Q: The target is dihydrofolate reductase: MKLKLIYARAANGVIGLNNQMPWHLPEDLAHFKRTTLGCPVLMGRKTWESIPAKFRPLPGRANLVITRQLNWHAEGALVVHSLEEGLSLALAHCPEGKDLWVMGGAEIYAQAASIAEEAVVTEIDATFEGDAFAPTLGATWHEVSRESHVSTTGLKYSFVTYRQTL

The starting antibody Fv is: VH: EVQLVESGGGLVQPGGSLRLSCAASGFTLSDSEMNWVRQAPGKGLEWVGQIYEKVNKITTHYAESVKGRFTISRDDSKNSLYLQMNSLKTEDTAVYYCARGSLEDLSTFYWGQGTTVTVSS VL: DIVMTQTPLSLSVTPGQPASISCKSSQSLFRFRLFATFNWVLQKPGQSPQRLIYEISNRDSGVPDRFSGSGSGTDFTLKISRVEAEDVGVYYCMQNTEELTFGQGTKLEIK

Backbone model:
Amino acid sequence: MKLKLIYARAANGVIGLNNQMPWHLPEDLAHFKRTTLGCPVLMGRKTWESIPAKFRPLPGRANLVITRQLNWHAEGALVVHSLEEGLSLALAHCPEGKDLWVMGGAEIYAQAASIAEEAVVTEIDATFEGDAFAPTLGATWHEVSRESHVSTTGLKYSFVTYRQTL
Amino acid sequence: EVQLVESGGGLVQPGGSLRLSCAASGFTLSDSEMNWVRQAPGKGLEWVGQIYEKVNKITTHYAESVKGRFTISRDDSKNSLYLQMNSLKTEDTAVYYCARGSLEDLSTFYWGQGTTVTVSS
Amino acid sequence: DIVMTQTPLSLSVTPGQPASISCKSSQSLFRFRLFATFNWVLQKPGQSPQRLIYEISNRDSGVPDRFSGSGSGTDFTLKISRVEAEDVGVYYCMQNTEELTFGQGTKLEIK
Repeated sequence: MKLKLIYARAANGVIGLNNQMPWHLPEDLAHFKRTTLGCPVLMGRKTWESIPAKFRPLPGRANLVITRQLNWHAEGALVVHSLEEGLSLALAHCPEGKDLWVMGGAEIYAQAASIAEEAVVTEIDATFEGDAFAPTLGATWHEVSRESHVSTTGLKYSFVTYRQTL
Repeated sequence: EVQLVESGGGLVQPGGSLRLSCAASGFTLSDSEMNWVRQAPGKGLEWVGQIYEKVNKITTHYAESVKGRFTISRDDSKNSLYLQMNSLKTEDTAVYYCARGSLEDLSTFYWGQGTTVTVSS
Repeated sequence: DIVMTQTPLSLSVTPGQPASISCKSSQSLFRFRLFATFNWVLQKPGQSPQRLIYEISNRDSGVPDRFSGSGSGTDFTLKISRVEAEDVGVYYCMQNTEELTFGQGTKLEIK
């Protein structure tokens, strides 16, 4: 099992505004589902709560939620209180040949970026106002692939894969 | 092919009861978000309520105008959705549609053909 | 509940001329990258409602390319580049991101 990041970001690094997505990119929804289906996913409590209740838990995936709140529970959530605990629990729920995907928010991405092996990033070629930002992928990271597209919504974007040499 | 067929509409007096059915085919009802939507004569579309199941928990929600009077249920063995309407009022007169949304495929949304309910004395 | 507000409520258009319908939601329909459901629905005279545009901008099967949808967050627009006689009916915006809600409808008529 490898630890991987998946996120979409604007050209100015924004990933969110007021716990909501500042853009609509339907191709990214399909990409996210395709990439994570059958894998455990790891998210912060705010990211869990940003998913409408009827879509929680994300189907076909073990949903791990990190929170500092010791008494927090939600149906369909596997609750953990640290990234280390999340990694340990994910091993029990990860099918052979599958990986653990960190899906947000900004704090969880920042913690995971130092030890993650891969980041699958949707790069949107536009700027947006926001209060949450993508992690800085440091000098140990390198781009391994890029597919550039234009959405049916008119946004230019790319699906980009980065890997980290540790 | 997804099909939704409503039935059970008719004429009923104020204060009466009526049960609508929606027979579903081409998909599994328990995997879907199912809705009842109505349209009064000469008026717009109005949501009535929904039912869906996540983590073996059935959740229902209702419009304020029908809360406490209407109940949505389903029978998975018949792949059928029901709307039990009690304490009917003249303002409940409408064409009633069942509608399917997916809990997985956000592009999916299908309408039935509707069944007419008339509440009058 | 998310309130959907449509303008105008009525349009009278000369055939071949453009039309534009606006819909505003009381909350952003954009959630975590996965969950924004906004549709345009057409109800032709004497018919049940039919989906026209799904996920803001995607035309349903058989919908002419003179129909286009756009929007962001709370503001959504349906445009018809050249109105034809077959386009008459009532247009509704709807969202299914939370509990399903509809706009009031816009009646499109031919002058």

Where do they meet?

A: The light chain's CDR-L1 reaches into a largely hydrophobic pocket lined by target M21, L29, F32, I51 and M103, beside the target loop from Q20 to H24. The heavy chain and CDR-L3 gather around target K54 and its neighbours. Numbering is sequential along each chain. Every structure and outcome here reflects how a prediction model sees the interface, and none is a laboratory measurement.

Q: Taking the best design so far as the parent each time, what does light F30->L do?

A: It comes out level in the prediction, so the parent stays. The phenylalanine lies against target M21, P22, W23 and H24, whereas leucine only grazes that loop. The ring's broad contact therefore seems dispensable here.

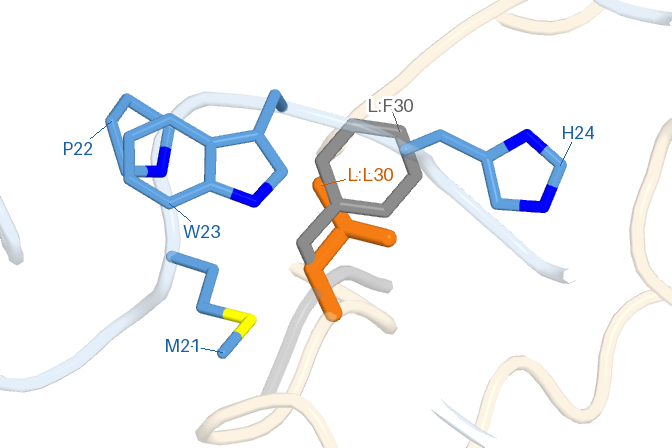
Light F30->L is shown with the old side chain in gray, the new one in orange, and target M21, P22, W23 and H24 in blue. Only one of the repeated predictions is pictured each time, with dashes for its possible hydrogen bonds; only those that persist from model to model count as bonds in the text.

Q: What about light L34->I?

A: This variant comes out far ahead and becomes the parent. Leucine rests on target L29, while isoleucine meets target P52 and F55. Its neighbours adjust too: light F32 trades target I51 for M21, and light R33 gains a hydrogen bond to the backbone of target I6. Since leucine and isoleucine are the same size, branching closer to the backbone may be what seats the loop better.

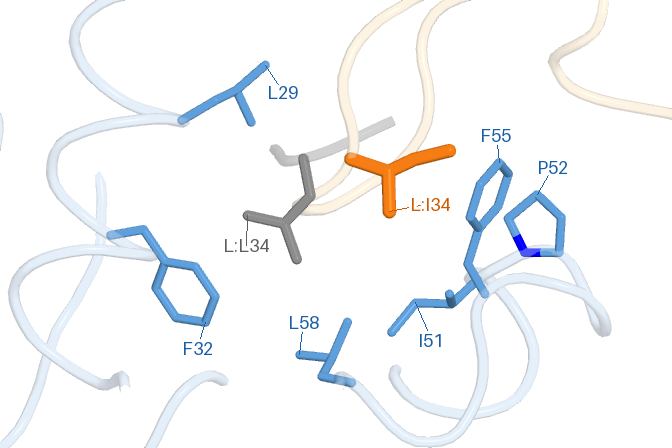
Light L34->I is shown among target L29, F32, I51, P52, F55 and L58.

Q: And light R33->P, next door?

A: The prediction puts it ahead, and proline is carried forward. Arginine's hydrogen bond to target I6 and salt bridge with target D28 disappear. Proline keeps the contacts with target F32 and M103 and adds I51 and L58, suggesting that a compact, rigid, nonpolar residue suits this pocket wall. Elsewhere, heavy D105 gains contact with target K33 and a salt bridge with target R61.

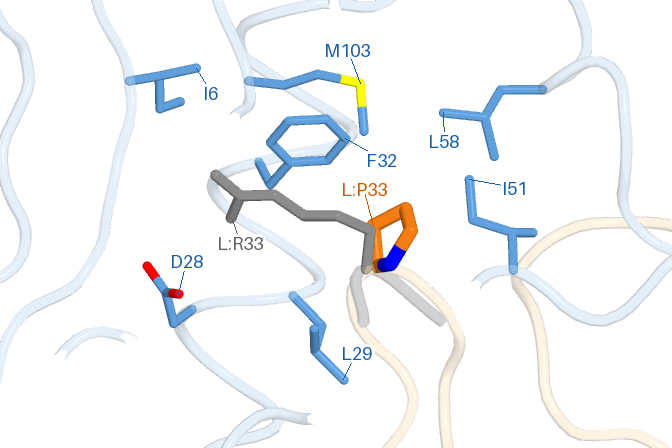
Light R33->P is shown with target I6, D28, F32, I51, L58 and M103.

Q: How do light R31->H, N96->S and E98->R fare together?

A: They fall far behind, and the parent is kept. Histidine retains target P52 but loses Q20. Serine keeps a backbone hydrogen bond to target K54 but lacks the one made by asparagine's side chain. Light R98 loses target P52 and brings positive charge near target K54, which may be unfavorable. The blame cannot be assigned to any one substitution.

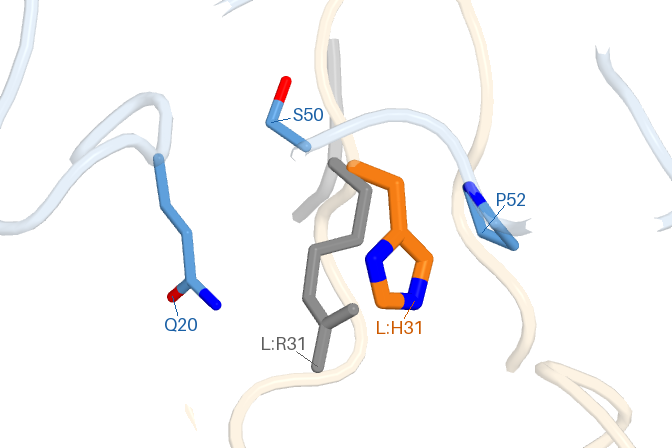
Light R31->H is shown beside target Q20, S50 and P52.

Q: What happens with light S57->T?

A: The prediction is essentially unchanged, and serine stays. Neither residue makes a consistent target contact from this CDR-L2 position, so the added methyl group probably has little to act on.

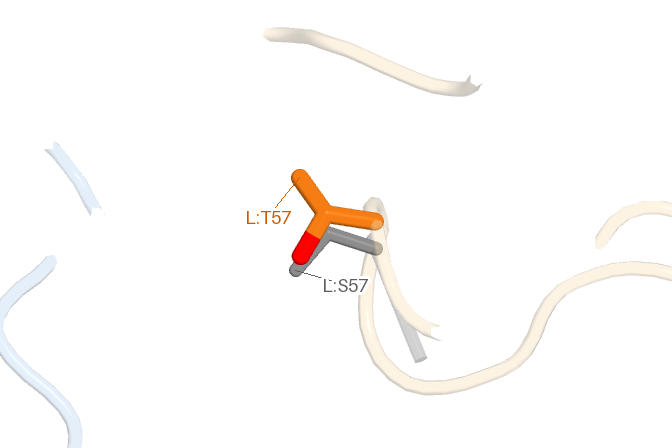
Light S57->T is shown with no target residue close enough to be drawn.

Q: Suppose heavy L106->P is combined with light R31->F and F35->G?

A: That variant comes out about even and is not adopted. Heavy L106 only brushes target K33, and proline has no stable contact. Light F31 covers target Q20 and P52 as arginine does. Glycine gives up light F35's packing against target P26, L29 and A30, while the backbones of light S28 and F30 gain hydrogen bonds to target Q20. Those gains and losses may cancel.

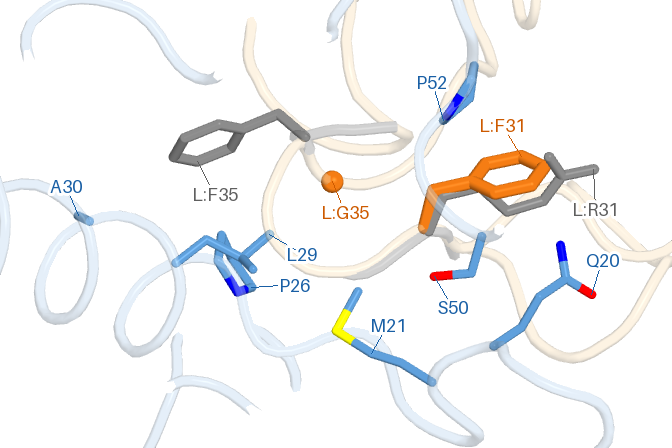
Light R31->F and F35->G are shown with target Q20, M21, P26, L29, A30 and P52.

Q: What of heavy L106->A with light R31->K and I34->L?

A: It lands far behind the parent and is dropped. Alanine makes no lasting contact, and lysine loses target P52 and hardly reaches Q20. Light L34 sits against target M21 and L29 instead of I51 and F55, and the antibody shifts on the target. This fits the earlier preference for isoleucine, though the other substitutions may contribute.

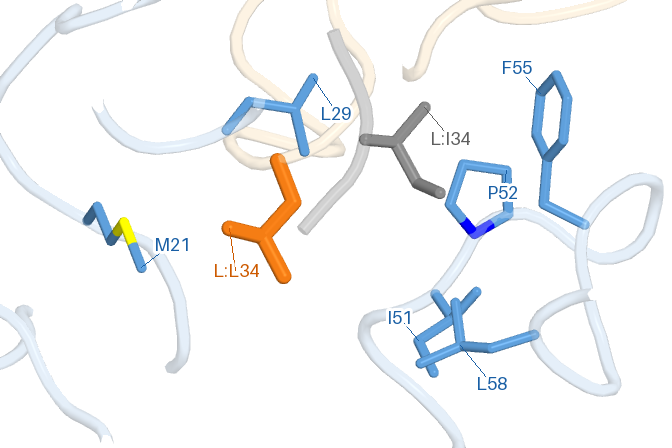
Light I34->L is shown among target M21, L29, I51, P52, F55 and L58.

Q: How about heavy V55->N with light F30->Y and I56->N?

A: The prediction places this variant far behind, so the parent stands. Heavy N55 leaves target P57 for a hydrogen bond to the backbone of target E75, and light N56 retains little of isoleucine's contact with target H24. Tyrosine adds target L29 and a hydrogen bond to the backbone of target L25, but the backbone pairing with target M21 is lost. The new polar contacts apparently fail to repay what is given up.

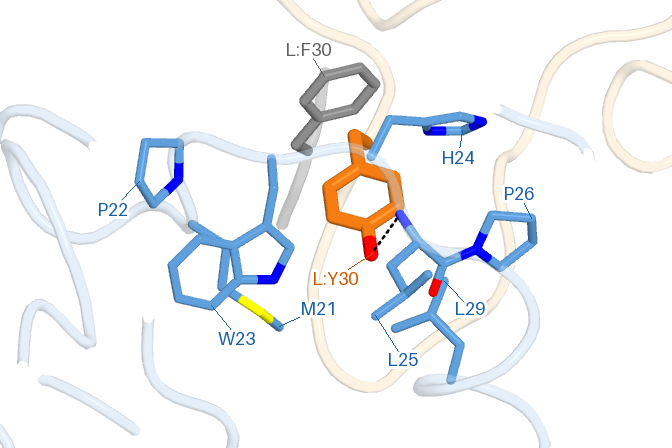
Light F30->Y is shown with target M21, W23, H24, L25 and L29.

Q: What does heavy E33->Y do alone?

A: It comes out behind, and glutamate is retained. Both side chains lie against target K54, but only glutamate can form the salt bridge. Although heavy L103 and L106 gain contact with target F55, pairing the lysine's charge seems to matter more.

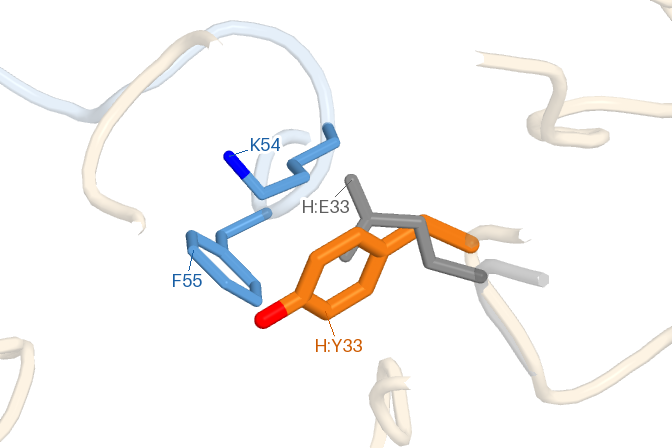
Heavy E33->Y is shown beside target K54 and F55.

Q: And light F30->L, R31->N and P33->I as a set?

A: The set ends up behind the parent and is discarded. Leucine preserves the backbone pairing with target M21 but loses packing against M21 and W23, and asparagine lets go of target P52. Isoleucine still meets target F32 and M103, but touches T47 in place of I51 and L58. Being hydrophobic may not be enough at light position 33, although this variant does not isolate that position.

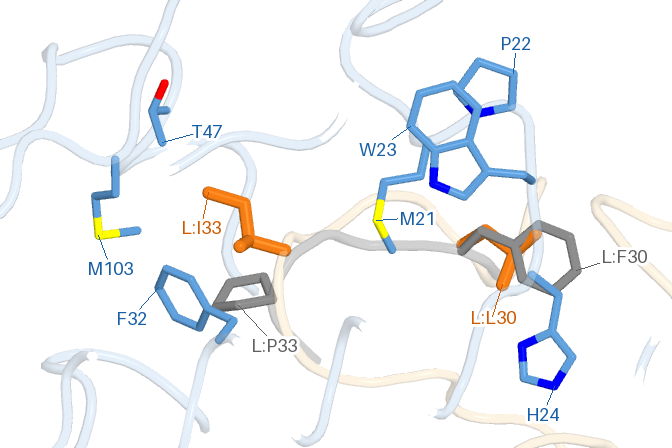
Light P33->I and F30->L are shown with target M21, W23, H24, F32, T47 and M103.

Q: Where does heavy L106->R come out?

A: Level with the parent, which stays. A glancing contact with target K33 gives way to an equally faint one with target P26. In this parent the position appears peripheral enough to tolerate a charge.

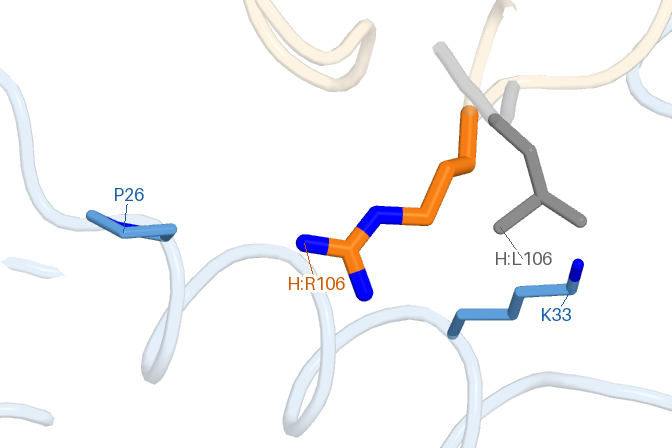
Heavy L106->R is shown near target P26 and K33.

Q: What follows from heavy K54->N and E104->L with light E98->Y?

A: They come out far behind, and none is kept. Heavy K54 lies along target K54, F55 and R56 and hydrogen-bonds to the backbone of target P57. The shorter asparagine bonds to the backbones of target K54 and R56 instead, without that packing. Heavy L104 gains firmer contact with target P59 and a backbone hydrogen bond to target K33. Light Y98 keeps glutamate's contacts but removes a negative charge near target K54. Lost reach and lost charge are both plausible causes.

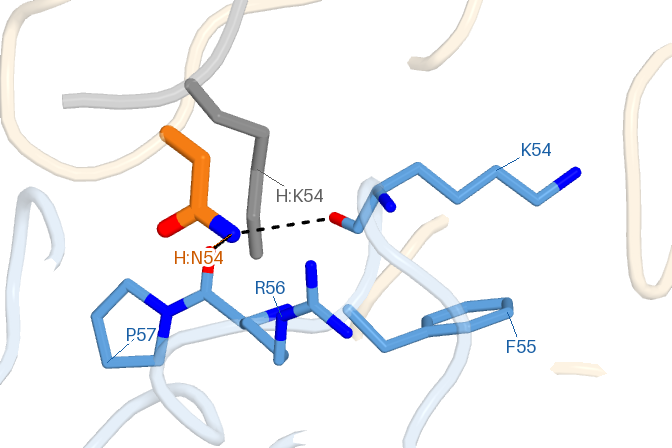
Heavy K54->N is shown with target K54, F55, R56 and P57.

Q: How does heavy K54->Q fare with light R31->K and P33->R?

A: This combination falls behind in the prediction, leaving the parent in place. Glutamine also misses target P57, and light K31 keeps target P52 but loses Q20. Light R33 recovers its bonds to target I6 and D28 at the expense of I51 and L58. That agrees with the earlier preference for proline, without showing which substitution costs most.

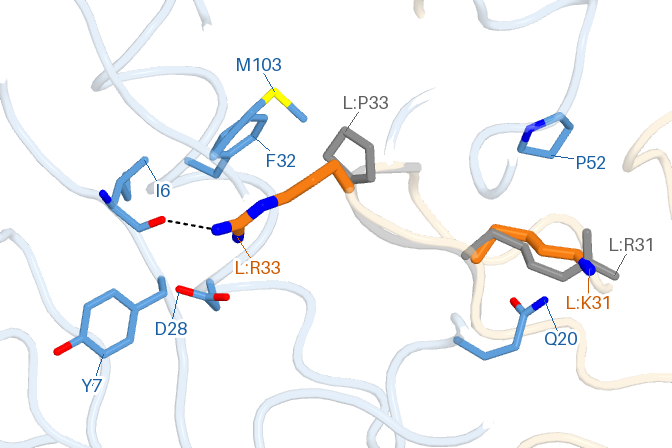
Light P33->R and R31->K are shown with target I6, Q20, D28, F32, P52 and M103.

Q: What about light F30->N, R31->F and F35->G?

A: This variant comes out ahead and becomes the parent. Asparagine keeps the backbone pairing with target M21 and replaces much of the ring's packing with hydrogen bonds to the backbones of target M21 and W23. Light F31 covers target Q20 and P52, glycine sheds most of light F35's contacts, and the backbones of light S28 and N30 bond to target Q20.

The same light F31 and G35 only draw level when combined with light F30 and heavy P106. That points toward asparagine, but it is never tested alone, and the two variants also differ at heavy position 106. The salt bridge from heavy D105 to target R61 is lost here, as in the variants that fall behind, so its loss alone does not explain their results.

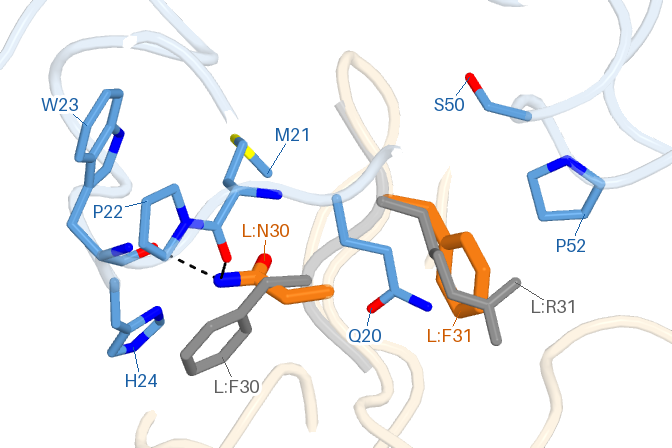
Light F30->N and R31->F are shown with target Q20, M21, W23, H24 and P52.

Q: Which design is best overall?

A: The one carrying light F30->N, R31->F, R33->P, L34->I and F35->G, all in CDR-L1. It comes out far ahead of the start, with a confidently predicted interface. Its sequence is: VH: EVQLVESGGGLVQPGGSLRLSCAASGFTLSDSEMNWVRQAPGKGLEWVGQIYEKVNKITTHYAESVKGRFTISRDDSKNSLYLQMNSLKTEDTAVYYCARGSLEDLSTFYWGQGTTVTVSS VL: DIVMTQTPLSLSVTPGQPASISCKSSQSLNFFPIGATFNWVLQKPGQSPQRLIYEISNRDSGVPDRFSGSGSGTDFTLKISRVEAEDVGVYYCMQNTEELTFGQGTKLEIK

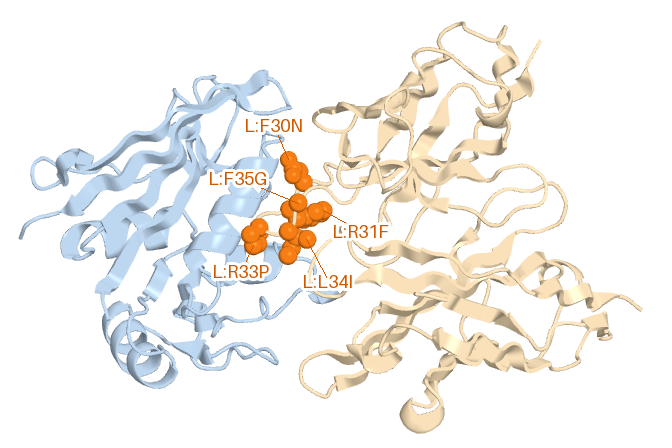
The whole final complex is shown with the target in pale blue, the binder in pale orange, and side chains that differ from the start as orange spheres.

Q: So what does this target want from a binder?

A: The predictions favor a CDR-L1 shaped to the hydrophobic pocket. The clearest evidence is for branched light I34 against target F55 and compact light P33 against target F32, I51, L58 and M103, with aromatic light F32 alongside. At the rim, they favor light N30, F31 and G35 as a group: a small polar side chain bonding to the target backbone, a ring over target Q20 and P52, and a glycine.

Around target K54, they favor an acidic partner at heavy E33. Long, basic heavy K54, hydrogen-bonding light N96, acidic light E98, and nonpolar heavy V55 and light I56 also look worth keeping, though that evidence comes from combined substitutions. Light S57->T and heavy L106->R make little difference where tested.

The predictions argue against leucine at light position 34, arginine at light position 33, and removing the salt bridge to target K54. They also suggest caution about trading nonpolar packing in the pocket for new polar contacts.